# A helical minibinder at an acidic site on a Toprim domain

An aspartate on a surface loop was the most distinctive residue of this site. It lay among glutamates, between the nonpolar side of a helix and an exposed proline and histidine. The target was a bacterial Toprim domain-containing protein, possibly a single domain of it, and the starting design was a helical minibinder of 77 residues.

Target: MDGERIVIVEGITDKRKIKKILAEDIEIICTHGTLGIERMEELILDYNLDERRVYILVDEDDSGYKLRKQLTAELPHAVHIYIDKAFREVAATPEPELARALLNRHFKVKSIYLI

Starting design: NKRRIMLIIYIGRFKRRLPFLTSEYNEAVAKLEALEAAGDPANKDEIAEVKEEIAAIEQAYEITQQQLKDAQEALAQ

Predicted structure:
């Protein structure tokens, strides 16, 4: 159980979009922006992130950069998923592009998005 | 004090992360060995990916060891 994959995103819109694209049941948690020290620790302990395969998929804007830096410092084992910086936000990334980014990290994605 | 409590929590985290990383490393190495033994040229990209994964796990292990050392030293002050 301790190797189960989990994806960290910024907001609920991102979570819904990723959940729609995925063809498998993956736990997805939202930070709702950058985290204070206490919220970061609660997240890590509540979801057992030190003993799981963690994926970080956040916006390519100033707030996303800060959040990715925070998460990297706390979870050096986390795997990074990047969107094309031209779209800036996960929510603004076209479904086929986001599906390809997930597929490149070996997530199962619905074939309707692979065009 | 609160700082000492946080250091104790961090030490516990790092001590639990190290065996997880060892397990991930062993799994990745076993996967690489199986892919290389198969000798199938179609697997060359997957082999490269697994090698990158192994390197990332090794780096995370080194970072975690340093985090543990730093937290233990800070607690000892």
């Amino acid at each position: 159980m301790d190797g189960e994959r989990i994806v960290i995103v910024e907001g609920i819109t991102d979570k819904r979009k990723i959940k729609k694209i995925l063809a498998e049941d993956i736990e997805i948690i939202c930070t709702h922006g950058t985290l204070g020290i206490e919220r970061m620790e609660e997240l890590i302990l509540d979801y057992n992130l030190d003993e799981r395969r963690v994926y970080i998929l956040v916006d390519e804007d100033d707030s996303g950069y800060k959040l990715r830096k925070q998460l990297t410092a706390e979870l050096p084992h986390a795997v990074h998923i990047y969107i094309d910086k031209a779209f800036r936000e996960v929510a603004a990334t076209p479904e086929p592009e986001l599906a390809r980014a997930l597929l490149n990290r070996h997530f199962k994605v619905k074939s309707i998005y692979l065009i | 004090n609160k700082r000492r409590i946080m250091l104790i929590i961090y030490i516990g985290r790092f001590k639990r992360r190290l065996p997880f990383l060892t397990s991930e490393y062993n799994e990745a190495v076993a996967k690489l060995e199986a892919l290389e033994a198969a000798g199938d040229p179609a697997n060359k990209d997957e082999i490269a990916e697994v090698k990158e994964e192994i390197a990332a796990i090794e780096q995370a292990y080194e970072i975690t060891q340093q985090q543990l050392k730093d937290a233990q030293e800070a607690l000892a002050q």

The aspartate was D50. From helix 1 of the binder, R13 and R17 both formed salt bridges with it, while R16 paired with the target's E51. Helix 2 brought the binder's A60 and I63 against the target's P76.

Each design was made from the template, meaning the best sequence so far, and compared with it. All structures and binding outcomes were computational predictions, and none was measured.

## The helix 2 rim and the acidic patch

Q67→M, in helix 2 of the binder, was predicted to be deleterious. The glutamine had only grazed the target's A73 and P76, and the methionine instead brushed E41 in a shifted pose. The binder's E24 and E53 gained contacts with the target's K66, yet the starting design remained the template. So faint an original contact did little to explain the loss.

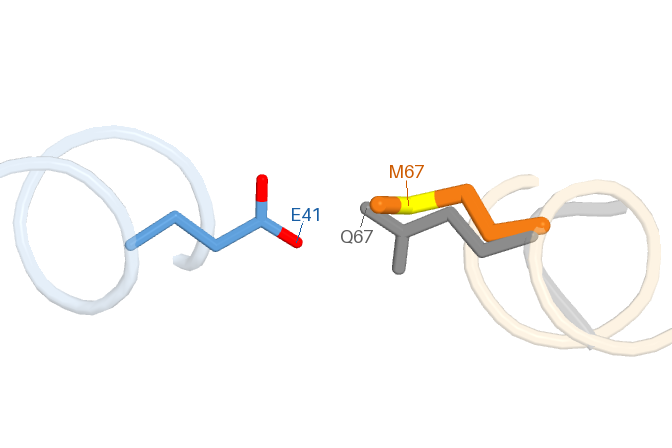
Q67→M near the target's E41, with the old binder laid onto the new pose, the old side chain gray, the new one orange and target residues blue. Only one of the repeated predictions is pictured each time, with dashes for its possible hydrogen bonds; the text follows the consensus of the predictions, so the two can differ.

The helix 1 pair R17→E/E24→Q gave a far poorer predicted binder, with no reliable placement on the target. R17 had lain against D50, P76 and H77, pairing with D50 and donating a hydrogen bond to the backbone of E74. The binder's E24 had paired with the target's R53. A glutamate facing D50 would probably be repelled, and glutamine cannot form a salt bridge, but the two effects could not be separated.

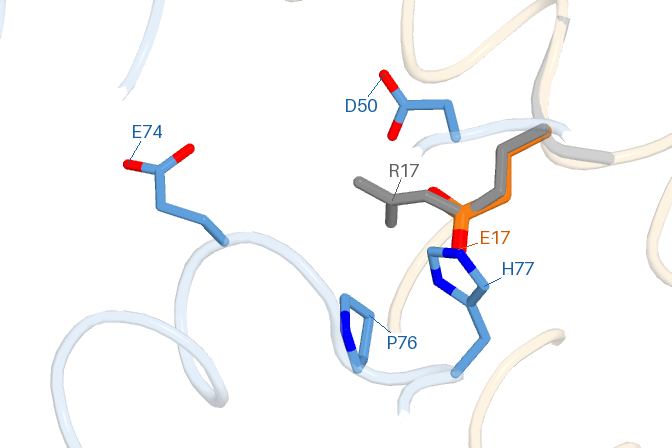
R17→E laid onto the template's pose, with the target's D50, E74, P76 and H77.

## The loops facing binder position 20

F20→P was predicted to be strongly deleterious. In the template, this phenylalanine of helix 1 rested against the target's E51, R52 and H77; with proline, no dependable complex emerged. Proline both removes the aromatic ring and disturbs a helix, so either could have been responsible.

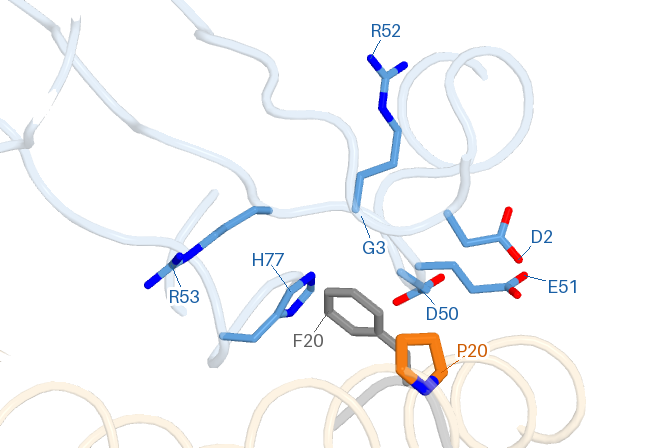
F20→P laid onto the template's pose, near the target's E51, R52, R53 and H77.

With F20→G, the design was also a much poorer predicted binder and found no settled position. Glycine left no side chain to cover the target's loops, and its flexibility may have loosened the helix as well.

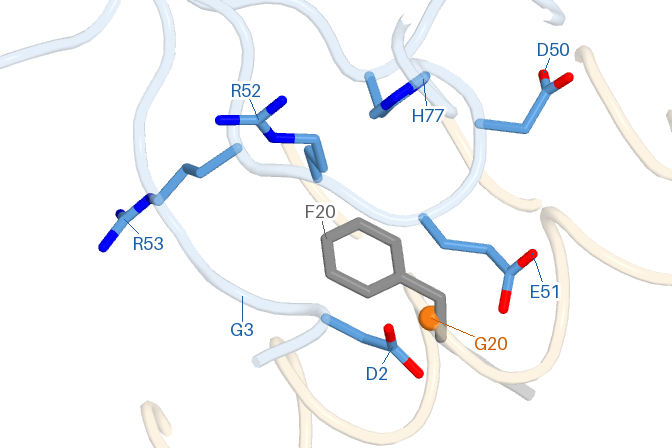
F20→G on the template's pose, facing target residues that include E51, R52 and H77.

F20→A was predicted to be highly deleterious, again leaving the binding mode uncertain. Alanine favors helices, so backbone disruption was an unlikely explanation here. The result pointed to the missing ring.

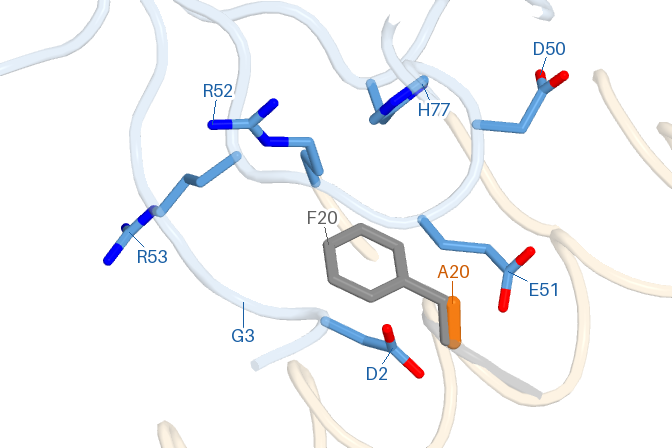
F20→A placed in the template's pose beside the target's E51, R52, R53 and H77.

F20→M likewise made a far poorer predicted binder, without a credible docked structure. Methionine is large, nonpolar and comfortable in a helix, so those properties were evidently not enough. The series suggested that the site favored a flat, rigid ring, able to lie against histidine and the aliphatic parts of charged side chains. Phenylalanine stayed in the template.

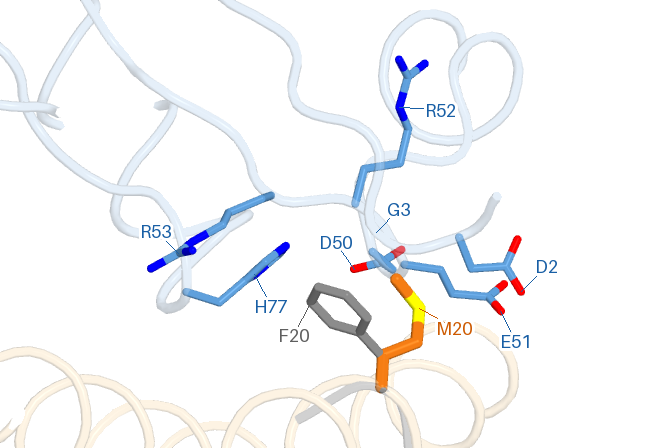
F20→M overlaid on the template's pose, with the target's E51, R52, R53 and H77.

## The helix 1 arginines around D50 and E51

R17→I was predicted to be deleterious. Isoleucine still touched the target's D50, P76 and H77, but could supply neither the salt bridge to D50 nor the hydrogen bond to the E74 backbone. The pose shifted, and the binder's R13 lost the same polar interactions. New contacts from the binder's M6, Y10 and F14, to the target's I37, E74 and P76 respectively, did not compensate. Arginine seemed to serve twice over, packing with its stem and fixing the helix in place with its charged tip.

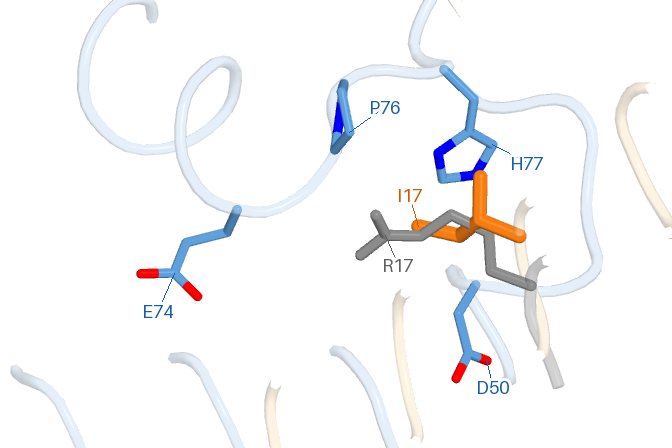
R17→I beside the target's D50, E74, P76 and H77.

A much poorer predicted binder came from R13→Y/L21→H, which could not be placed with confidence. R13 had lain along the target's I44, L45 and D50, formed salt bridges with D50 and E74, and hydrogen-bonded to the E74 backbone. L21, farther along helix 1, had rested on H77. Tyrosine removed the charge and histidine made a nonpolar contact more polar; either or both may have mattered.

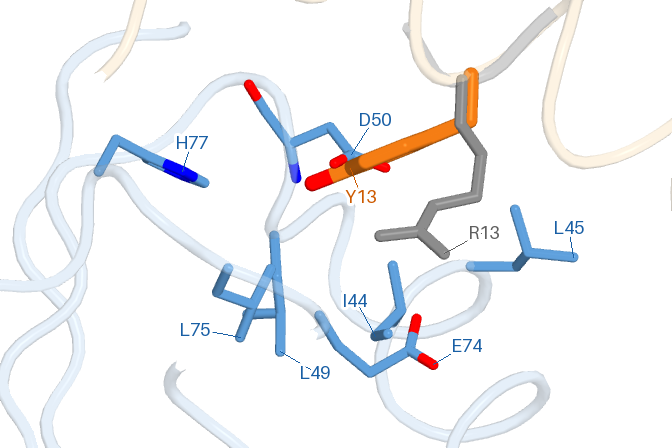
R13→Y laid onto the template's pose, near the target's I44, L45, D50 and E74.

R16→K/R17→S was predicted to be severely deleterious, and no convincing pose remained. Lysine could in principle have kept the salt bridge from R16 to the target's E51, whereas serine was too short and uncharged to replace R17 at D50. That made position 17 the likelier cause, although R16→K was never examined alone.

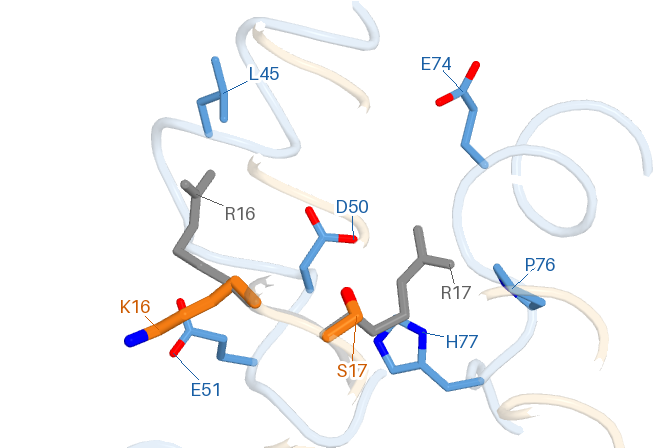
R16→K and R17→S on the template's pose, with the target's D50, E51, E74, P76 and H77.

The combination R13→K/E49→S was a far poorer predicted binder, also lacking a well-defined complex. Lysine preserved the charge at position 13 but not the broad guanidinium group, which can engage several acceptors at once. Charge alone may therefore have been insufficient. However, the binder's E49, in helix 2, had been hydrogen-bonded to the target's H106, and its replacement could have contributed.

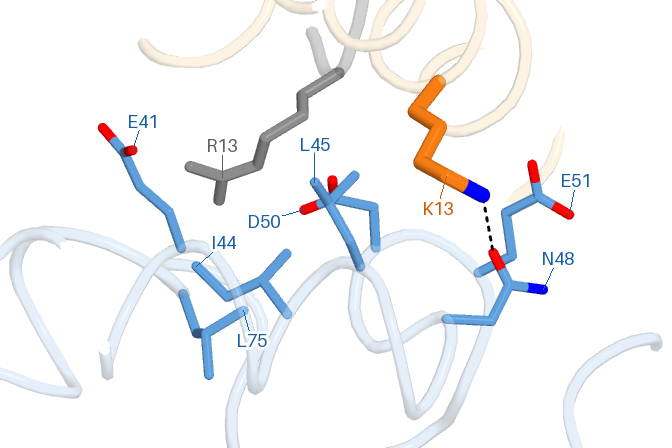
R13→K among target residues that include E41, I44, L45 and D50.

For R13→F/F20→R, the predicted effect was strongly deleterious, and the binder's position was unresolved. The exchange preserved overall composition, but put a nonpolar ring beside the target's D50 and E74 and a positive charge beside its R52. Both looked like chemical mismatches, though their shares of the loss were unknown. The starting design was still the template.

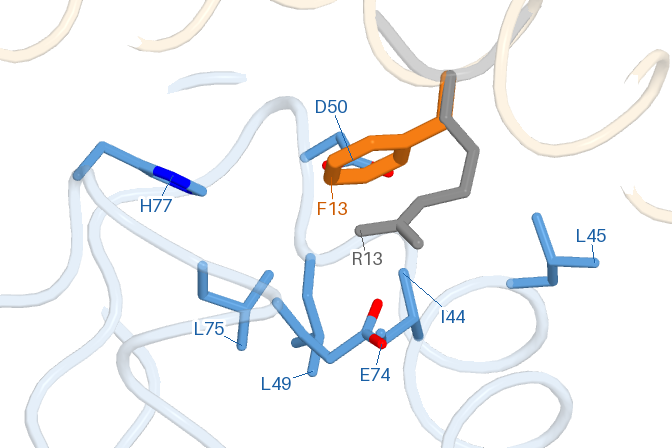
R13→F laid onto the template's pose, with the target's I44, L45, D50 and E74.

## The surfaces around E41, E74 and P76

Y10→F/T64→S was predicted to be beneficial and became the template. The tyrosine in helix 1 had made no consistent contact, whereas phenylalanine settled against the target's E41. In helix 2, serine skimmed P76 just as threonine had. The binder's F20 and E24 also came to lie against the target's R53. The visible local change was at position 10, but neither replacement could be credited individually.

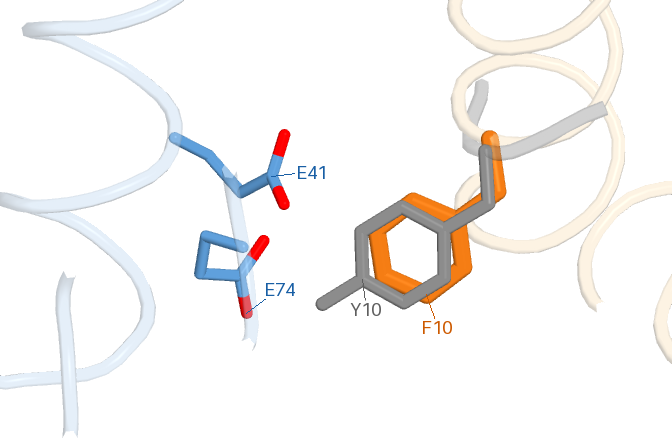
Y10→F near the target's E41 and E74.

Against this new template, A60→S/A74→Q in helix 2 gave a much poorer predicted binder. A60 had sat against the target's P76 and H77, but the serine met I37 in an altogether different pose. Binder position 74 had no lasting target contact with either side chain. A hydroxyl may have been unwelcome in the close fit against proline, although an indirect effect of the glutamine could not be excluded.

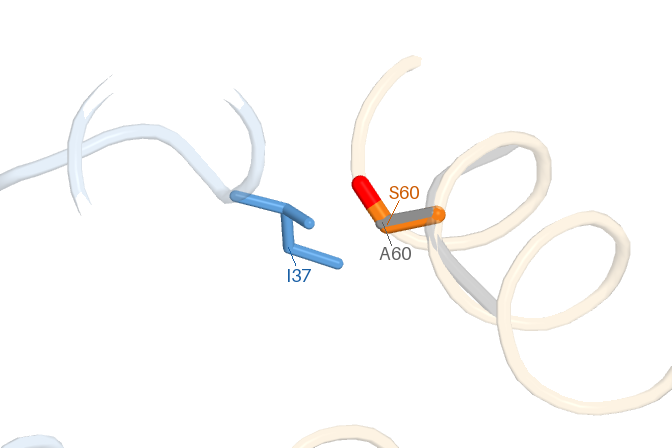
A60→S near the target's I37, with the old binder laid onto the new pose.

Q67→S was predicted to be markedly deleterious. The glutamine's light touch on the target's A73 and P76 disappeared, as did the packing of the binder's F10 on E41 and R13 on L45. Since neither a long nonpolar side chain nor a short polar one had served here, both reach and polarity may have mattered. The size of the loss was hard to explain from the local contact alone.

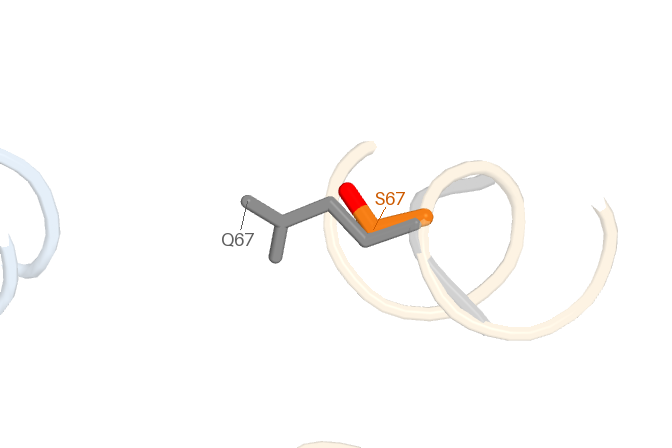
Q67→S with the old binder laid onto the new pose and no target residue close enough to be drawn.

F10→R produced a better predicted binder and was carried forward, together with S64. Where phenylalanine had merely leaned on the target's E41, arginine formed salt bridges with both E41 and E74. The binder's Q67 also gained a hydrogen bond to the backbone of the target's A73. A long cationic side chain appeared to suit these acidic residues better than a ring did.

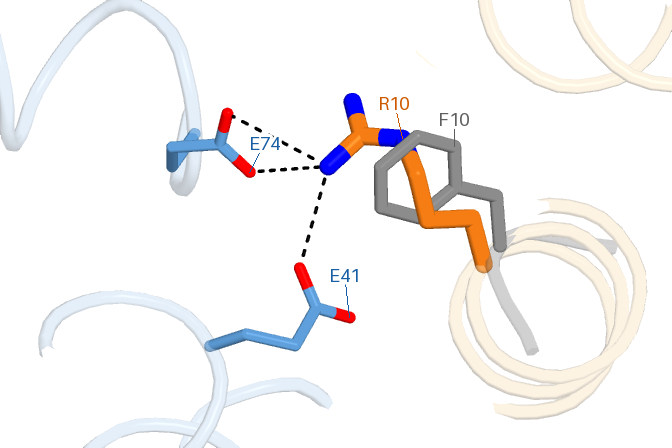
F10→R with the target's E41 and E74.

R10→F/R13→L was predicted to be strongly deleterious, leaving no trustworthy pose. It removed the salt bridges from R10 to the target's E41 and E74, and those from R13 to E41, D50 and E74. Because F10 had supported a complex in the previous template, which differed from this design only at position 13, the loss of the pose pointed to R13→L. Leucine might have suited the target's I44 and L45, but offered nothing to the carboxylates.

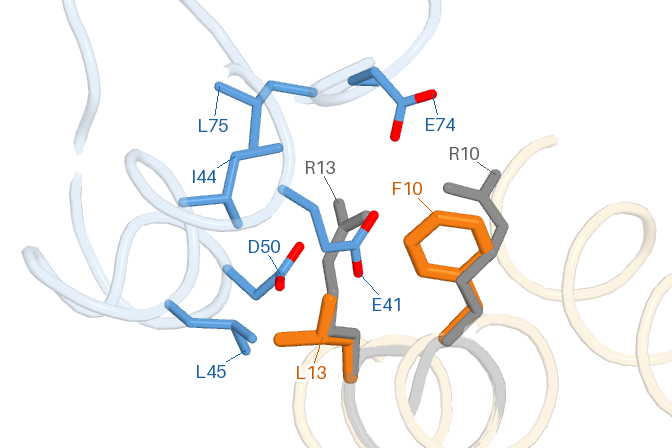
R10→F and R13→L laid onto the template's pose, with the target's E41, I44, L45, D50 and E74.

## The assembled interface

The best design overall carried Y10→R/T64→S relative to the start. It was a far better predicted binder than the starting design, and its interface was modelled with confidence.

Final design: NKRRIMLIIRIGRFKRRLPFLTSEYNEAVAKLEALEAAGDPANKDEIAEVKEEIAAIEQAYEISQQQLKDAQEALAQ

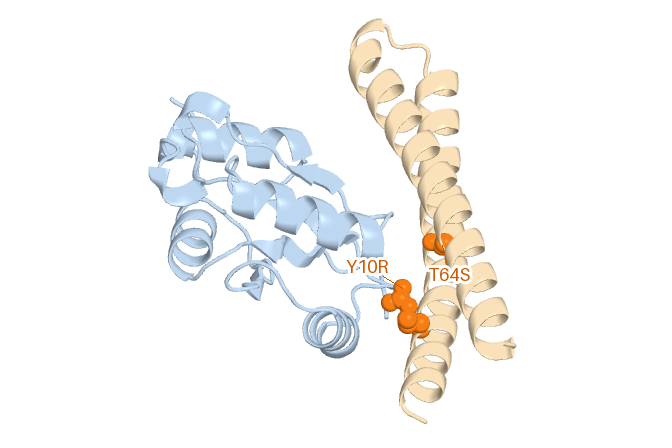
The final complex, with the target pale blue, the binder pale orange and the side chains that differ from the start as orange spheres.

The predictions favored a row of arginines on helix 1, facing the target's acidic residues. R13 joined E41, D50 and E74 while lying along I44 and L45, R17 engaged D50 and the E74 backbone, and R10 bridged E41 and E74. R16 paired with E51, though its importance was never isolated.

Beside this charged core, the predictions favored phenylalanine at binder position 20, against the target's E51, R52 and R53, and glutamine at 67, within reach of the A73 backbone. Less certain support came from the binder's small, nonpolar A60 against P76 and H77, L21 on H77, E24 paired with R53, and E49 bonded to H106, all of which were replaced only in combination.

The changes to avoid, by these predictions, were trading R13 or R17 for uncharged side chains, removing the ring at position 20, and making position 67 short or nonpolar. The target appeared to favor side chains that combined close packing with well-placed charges and hydrogen bonds.